Engineer: The target is an MGMT family protein from Frankiaceae: MRIRTGTRIRLGGDEPSPHAAEVLAAVARIPTGKVMTYGDVAEYVGAGTGRTVGAALSRYADDDLPWHRVIRSTGEPNPAAPAEALRRLAAERTPLSA

The starting binder is a nanobody: QVQLQESGGGLVQAGGSLRLSCTASGRGFDYLAMGWFRQAPGKEREFVATVGSSGISTDYADSVKGRFTISRDNAKNTVYLQMNSLKPEDTAVYYCAAKVRFRGFTAEDVHYWGQGTQVTVSS

Modelled complex:
């Protein structure tokens, strides 16, 4: 038995937790041509881990937020959209290695 | 938590122009997608326009394309709606709206609403 899709309702938006909100605010301030690791963002906000930073960005960042400026500690781009992240970083003239 | 305050509503003749402003207080404006909705008496609140958190992405209802322009100034925590070539059918209460995530900007997805400002367009 299955609930029909057309009867679903989505009440008000999903508000970010205080931690997620601080992550989003920090990421919004990363300048063009600069990057932070997921761990750097957690350290800057004073809470959480690289994993909780990634979860906040995945759930709440819009396309305009500079999510592509957050990278893995290995130097690799955001694993959810690596090609798009690299494209944006290159357009911003972020130093990249081969 | 964000509080939204609209201003700039009023009475204007058809063919005229009006600029609405919405100022956000509190933290979070820089990562919120912003938008405008409107509600005429006896009708559902309808989407008018939206702008992404950095001002790059925009979208408009078909009924206002080419006449309305949404923009934002993050230094002032303010979003604007420039309304040109106004028609009597634009008469409504206009609501500022904010949410995380740009996509799916419907009334059901809005996290924060303003109190609304009346726009009345007379012939």
């Amino acid at each position: 038995m299955r609930i029909r899709t057309g009867t679903r309702i989505r009440l008000g938006g999903d508000e970010p937790s205080p931690h997620a909100a601080e992550v989003l605010a920090a990421v919004a301030r990363i300048p063009t041509g600069k990057v932070m690791t997921y761990g750097d963002v957690a350290e800057y906000v004073g809470a959480g881990t690289g994993r909780t930073v990634g979860a906040a960005l995945s759930r709440y960042a819009d396309d305009d937020l500079p999510w592509h400026r957050v990278i893995r500690s290995t130097g690799e781009p955001n694993p959810a959209a690596p090609a798009e992240a690299l494209r944006r970083l290159a357009a911003e003239r972020t130093p990249l290695s081969a | 938590q964000v509080q939204l305050q609209e201003s700039g509503g009023g009475l204007v003749q058809a063919g005229g122009s009006l600029r609405l402003s919405c100022t956000a207080s509190g933290r979070g404006f820089d990562y919120l997608a912003m938008g405008w909705f409107r509600q005429a008496p006896g009708k559902e609140r309808e989407f008018v326009a939206t702008v992404g958190s950095s001002g790059i992405s925009t979208d408009y209802a078909d009924s206002v394309k080419g006449r309305f322009t949404i923009s934002r100034d993050n230094a002032k925590n303010t979003v604007y709606l420039q309304m040109n070539s106004l028609k009597p059918e634009d008469t409504a209460v206009y609501y500022c709206a904010a949410k995380v995530r740009f996509r799916g900007f419907t009334a059901e997805d809005v996290h924060y609403w303003g109190q609304g400002t009346q726009v009345t367009v007379s012939s």

What does the site look like?

Analyst: Target helices supply Ala21, Glu22, Leu24, Ala25, Ala28, Arg29, Arg59 and Tyr60. Beside them lie loops running from Gly12 to Pro16 and from Ala61 to Pro66, the latter carrying the acidic Asp62, Asp63 and Asp64. Numbering is sequential along each chain, with no antibody scheme. All structures and binding effects here are model predictions, and experiments might show otherwise.

Engineer: What does Y31L in CDR1 do?

Analyst: It underperforms in silico, so the parent sequence, our best design so far, stays. Binder Tyr31 rests against target Ala21, Leu24 and Ala25, whereas the leucine variant has no reliable placement. A broad ring probably covers this shallow, nonpolar helix face better.

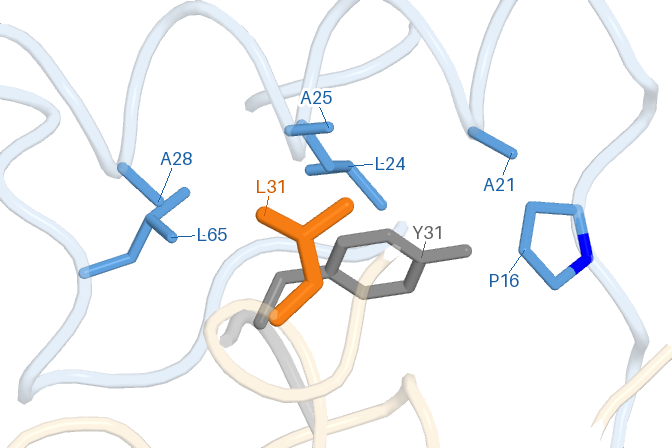
Y31L laid onto the parent's pose, with the old side chain gray, the new one orange, and target residues including Ala21, Leu24 and Ala25 blue. These views use one predicted model apiece and draw its polar contacts as dashes; the text goes by what most predictions agree on, which may be fewer bonds.

Engineer: And S53R in CDR2?

Analyst: It is predicted to bind worse and is dropped. Binder Ser53 hydrogen-bonds to target Asp62 and the Leu65 backbone; with arginine, the binding mode becomes uncertain. Despite the acidic surroundings, this spot may need a compact hydroxyl more than a positive charge.

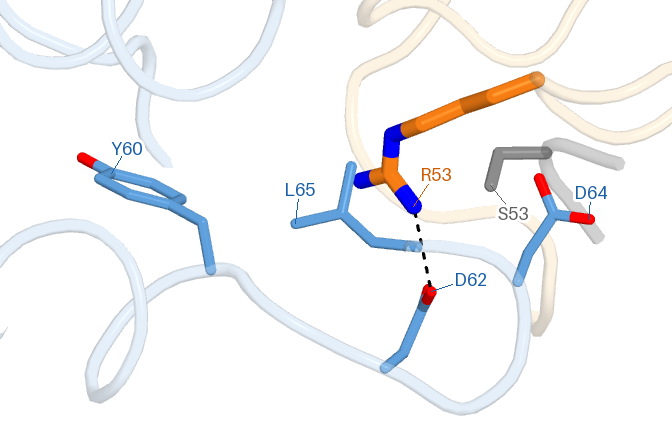
S53R beside target Tyr60, Asp62, Asp64 and Leu65.

Engineer: How about S54L/R103K, in CDR2 and CDR3?

Analyst: The pair is predicted to be neutral and is not kept. Binder Leu54 still touches target Asp64 and bonds to it through the main chain, but lacks serine's side-chain hydrogen bond. Neither residue at binder position 103 makes steady contact. Elsewhere, small packing gains and losses may cancel.

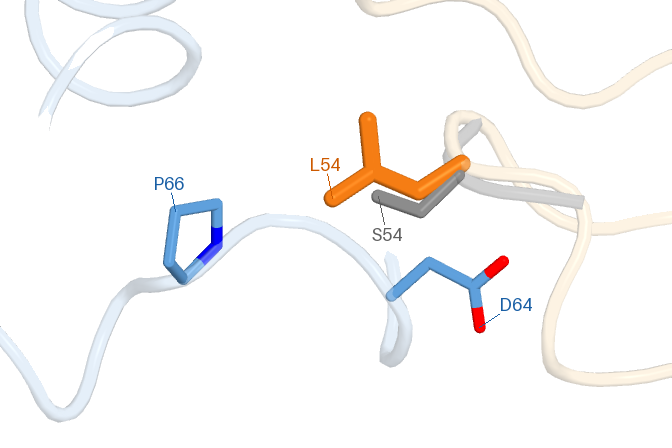
S54L with target Asp64 and Pro66.

Engineer: What happens with S54H?

Analyst: The calculation favors it, and it joins the parent sequence. Where serine reaches only target Asp64, histidine also lies against Ala28, Leu65 and Pro66 and hydrogen-bonds to the Ala28 backbone. Its flat, polar ring seems suited to bridging helix and loop.

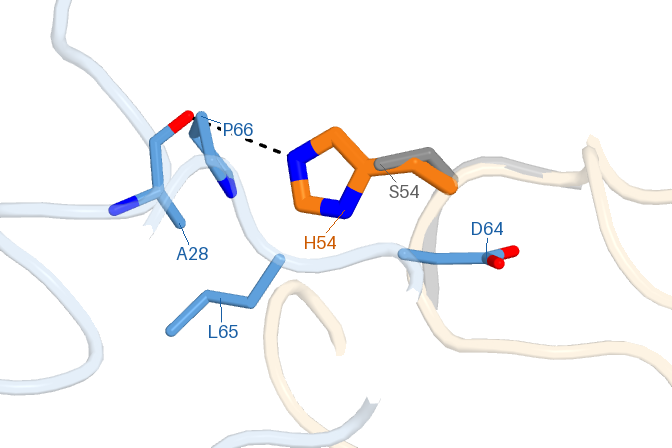
S54H among target Ala28, Asp64, Leu65 and Pro66.

Engineer: What about D109L in CDR3?

Analyst: It is predicted to be beneficial and is carried forward. Binder Asp109 pairs with target Arg10 in the starting design but has no steady partner in the current parent. Leucine only grazes target Leu11, Gly12 and Gly13. The benefit may be indirect, since binder Phe102 gains a backbone hydrogen bond to target Asp62 and binder His111 settles against target Glu15.

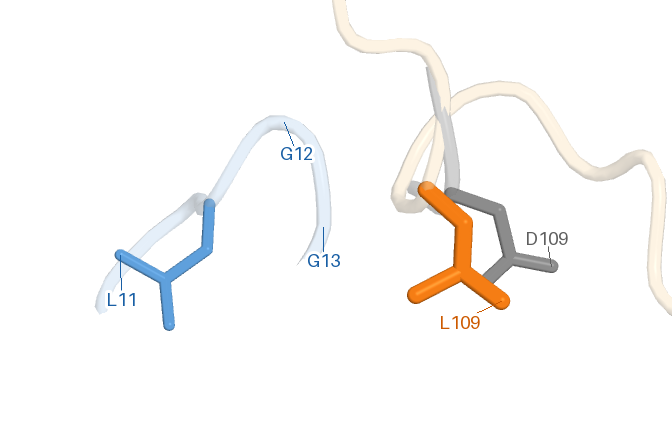
D109L near target Leu11, Gly12 and Gly13.

Engineer: And R101N/F102M/L109N, all in CDR3?

Analyst: This set outperforms the parent in silico and replaces it. Binder Arg101 bonds to the backbone of target Ser58 and Arg59; the shorter asparagine bonds to the Tyr60 backbone and leans on Asp62. Binder Met102 keeps the main-chain bond to target Asp62, Asn109 has no steady contact, and Arg103 now reaches the target's Ala61 backbone. CDR3 may fit the loop better, though no single change can take the credit.

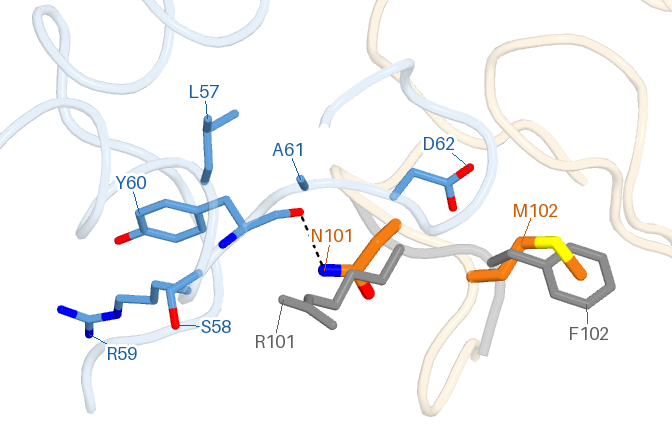
R101N and F102M along target Ser58, Arg59, Tyr60, Ala61 and Asp62.

Engineer: How does S57E/N101G fare, across CDR2 and CDR3?

Analyst: It is predicted to be strongly deleterious and is discarded. Binder Ser57 hydrogen-bonds to target Asp64, while glutamate brings negative charge close to both Asp63 and Asp64. Glycine gives up binder Asn101's bond to target Tyr60, and binder Met102 and Arg103 lose bonds too. Repulsion and a looser CDR3 could both contribute.

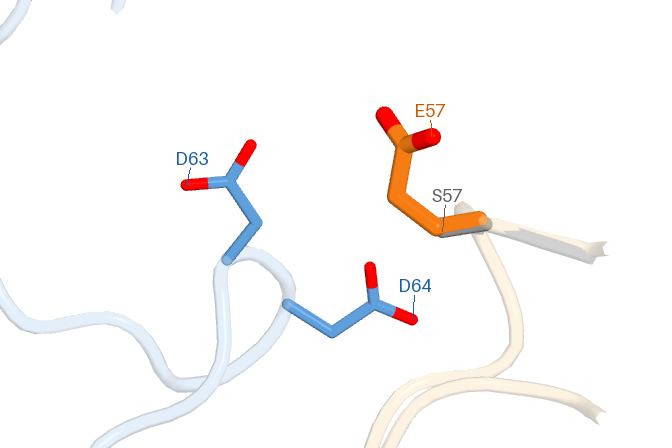
S57E beside target Asp63 and Asp64.

Engineer: What about G28Y/S57N, in CDR1 and CDR2?

Analyst: The pair is predicted to bind better, and both changes are kept. Binder Gly28 has no steady contact, but tyrosine meets target Ala21 and hydrogen-bonds to Glu22. Binder Asn57 preserves serine's bonding to target Asp64. The added helix coverage is a plausible cause, although this step does not isolate it.

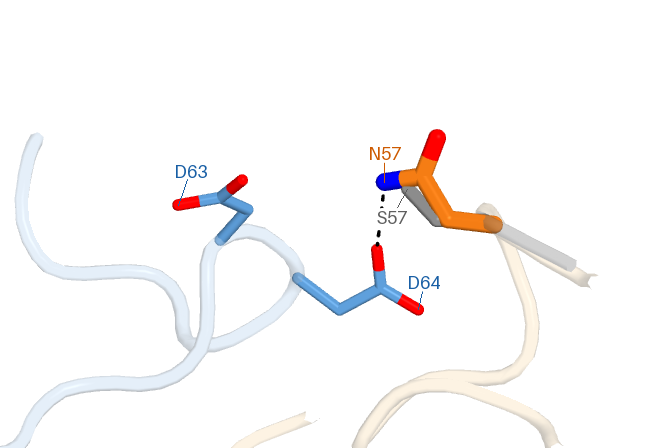
S57N next to target Asp63 and Asp64.

Engineer: What comes of V100N/N101Q/R103L in CDR3?

Analyst: The calculation disfavors it, so the parent stays. Binder Val100 sits against target Pro16 and Tyr60; asparagine trades the Tyr60 packing for a backbone hydrogen bond. Binder Gln101 bonds to target Ala61 instead of Tyr60, and Leu103 loses arginine's bonds to the target's Arg59 and Ala61 backbone. The new contacts apparently do not repay those losses.

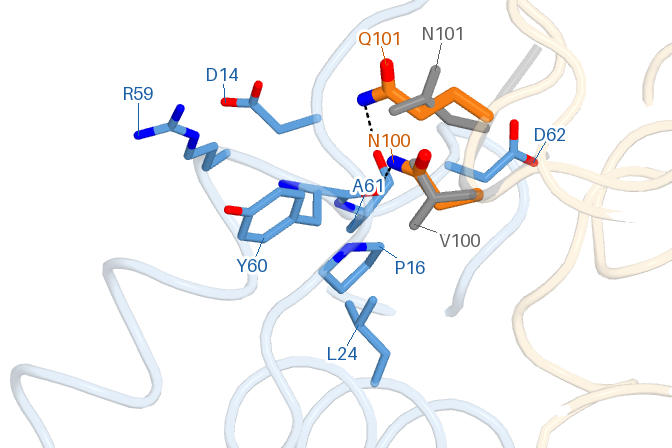
V100N and N101Q with target Pro16, Tyr60, Ala61 and Asp62.

Engineer: And S53F/H54L/H111R, in CDR2 and CDR3?

Analyst: It is predicted to bind far worse and is set aside. It removes binder Ser53's hydroxyl, His54's bridging ring and His111's fit against target Glu15, and no dependable pose emerges. Crowding at binder position 53 would agree with the S53R result, but the effects cannot be separated.

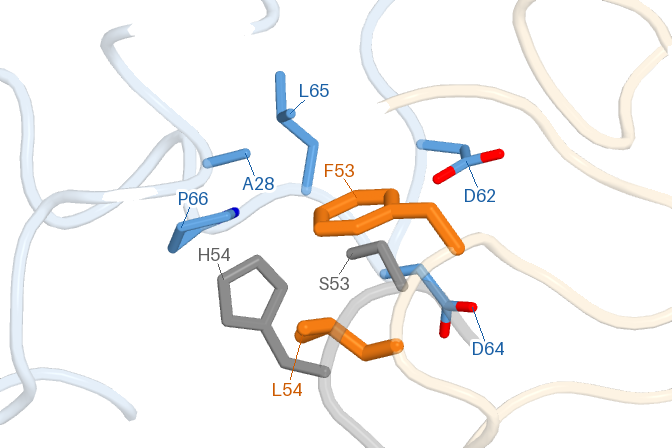
S53F and H54L near target Ala28, Asp62, Asp64, Leu65 and Pro66.

Engineer: What does Y31I do in CDR1?

Analyst: It underperforms by a wide margin in silico, so tyrosine stays. Isoleucine touches the same target residues, Ala21, Leu24 and Ala25, so the contacts alone do not explain the drop. Together with Y31L, it suggests that aromatic shape matters here beyond hydrophobicity.

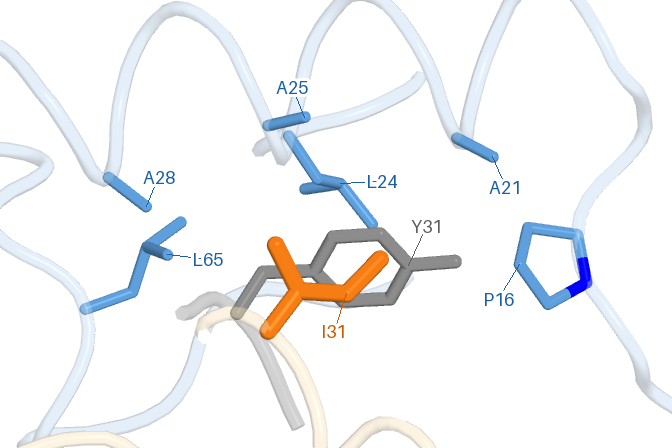
Y31I facing target Ala21, Leu24 and Ala25.

Engineer: How about N57R in CDR2?

Analyst: It is predicted to be harmless, with no clear gain, and is not adopted. Arginine forms a salt bridge with target Asp63 and keeps the main-chain bond to Asp64, but loses asparagine's side-chain bond there. The exchange looks about even.

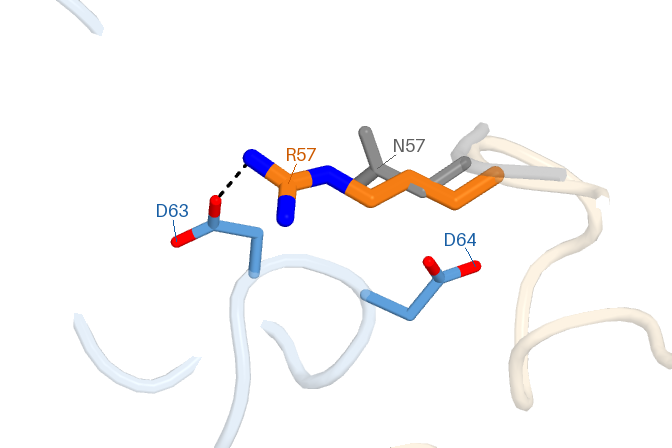
N57R with target Asp63 and Asp64.

Engineer: And Y28R/H54S/H111N, across the three CDRs?

Analyst: The calculation strongly disfavors it, and the parent stands. Binder Arg28 merely brushes the target, without tyrosine's bond to Glu22. Binder Ser54 contacts only target Asp64, and Asn111 just skims target Glu15. Binder Arg27's salt bridge to target Glu22 also goes, as do backbone bonds from binder Gly55 and Ile56 to target Asp64. Several anchors seem to weaken together.

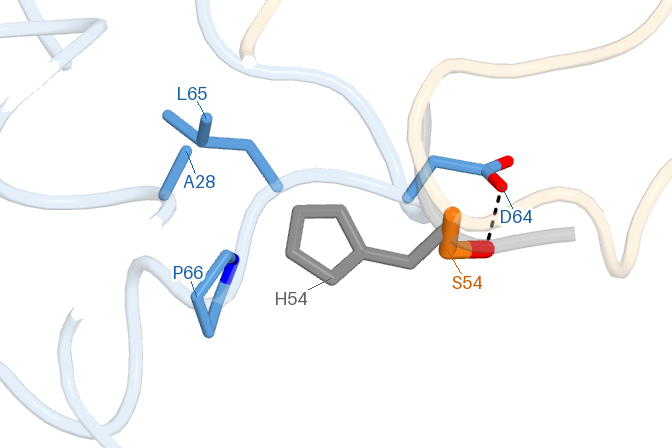
H54S with target Ala28, Asp64, Leu65 and Pro66.

Engineer: What about R27G/S53G, in CDR1 and CDR2?

Analyst: This pair is predicted to be very harmful and is dropped. Binder position 27 loses its salt bridge with target Glu22 and its backbone bond to Arg29. Binder Gly53 loses serine's bonds to target Asp62 and Leu65, only grazing Asp64. Either loss could matter, as could glycine's extra flexibility.

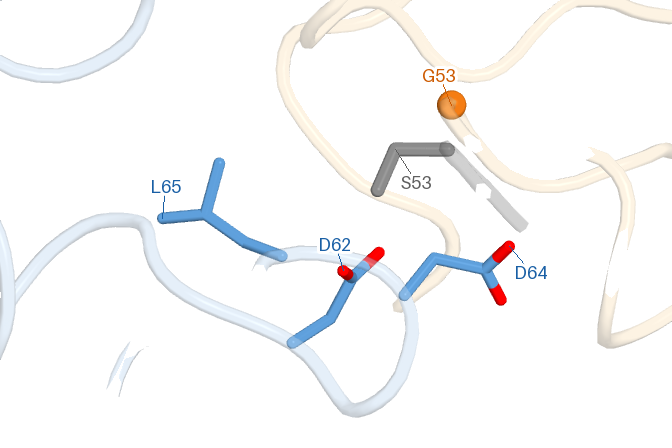
S53G near target Asp62, Asp64 and Leu65.

Engineer: How does D30V/Y112N fare, in CDR1 and CDR3?

Analyst: It performs about like the parent in silico and is not kept. Valine swaps binder Asp30's salt bridge with target Arg29 for packing against Ala28 and Arg29, which may compensate. At binder position 112, tyrosine and asparagine alike hardly reach target Glu15.

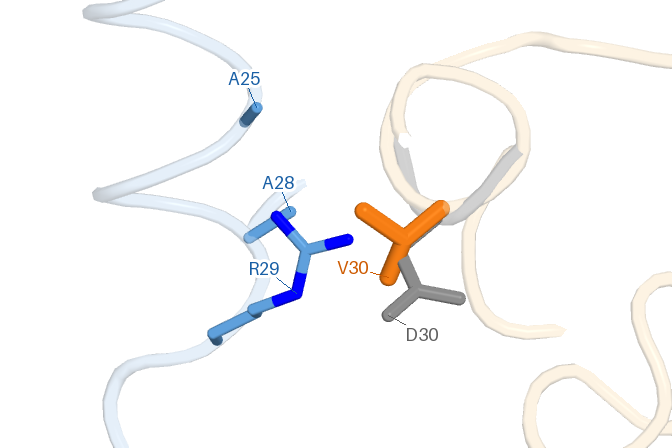
D30V beside target Ala25, Ala28 and Arg29.

Engineer: And Y112M in CDR3?

Analyst: It is predicted to be neutral, leaving the parent unchanged. Binder Tyr112 only brushes target Glu15, and methionine makes no steady contact, so this position probably contributes little.

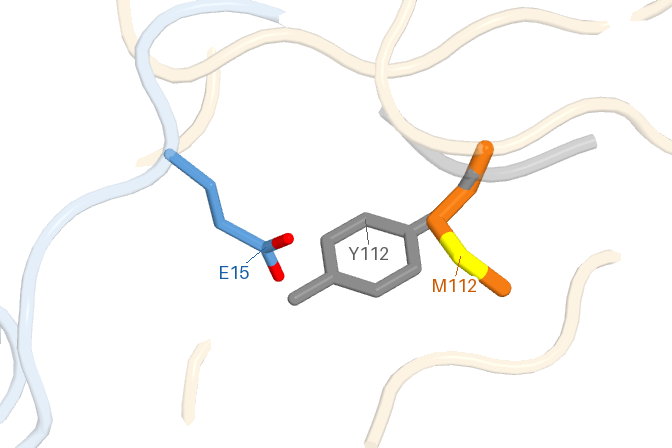
Y112M near target Glu15.

Engineer: What does Y28G/S53N/V110N do, across the three CDRs?

Analyst: It is predicted to bind much worse and is not kept. Binder Tyr28's ring leaves the target helix, Ser53 gives way to a larger amide, and Val110, which only grazes target Gly12, turns polar. No trustworthy pose results. The first two changes disturb established contacts and are the likelier causes, though neither is isolated.

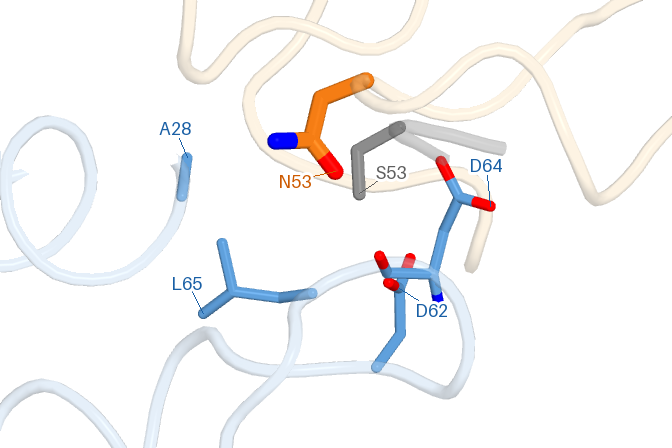
S53N with target Ala28, Asp62, Asp64 and Leu65.

Engineer: Which design comes out best overall?

Analyst: The one carrying G28Y/S54H/S57N/R101N/F102M/D109N. It is predicted to bind far better than the start, with a confidently modelled interface.

Its sequence is: QVQLQESGGGLVQAGGSLRLSCTASGRYFDYLAMGWFRQAPGKEREFVATVGSHGINTDYADSVKGRFTISRDNAKNTVYLQMNSLKPEDTAVYYCAAKVNMRGFTAENVHYWGQGTQVTVSS

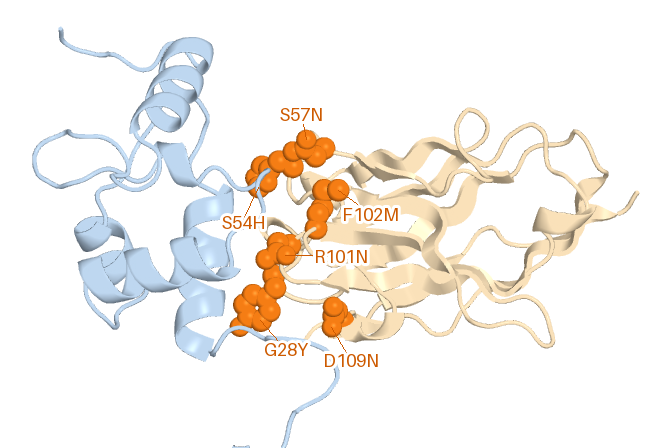
The whole final complex, with the target pale blue, the binder pale orange, and side chains that differ from the start as orange spheres.

Engineer: So what does this target want from a binder?

Analyst: On the target helix, the predictions favor aromatic coverage: binder Tyr31 over Ala21, Leu24 and Ala25, and binder Tyr28 by Ala21 and Glu22, with binder Arg27 pairing with that glutamate.

At the acidic loop, they favor a small hydroxyl at binder position 53, a histidine at 54 that spans helix and loop, and a hydrogen-bond donor at 57, where serine, asparagine and arginine all appear workable. The CDR2 backbone also bonds to target Asp64.

In CDR3, the favored design sets nonpolar Val100 against target Pro16 and Tyr60, points polar Asn101 and Arg103 at exposed target backbone, and rests His111 on target Glu15. Binder positions 30 and 112 look tolerant, and 109 needs no steady contact.

The predictions argue against branched aliphatic residues at binder position 31 and arginine at 53. Less directly, since those changes come in combinations, they also argue against other replacements of Ser53, glycine at contacting positions, and negative charge beside target Asp63 and Asp64.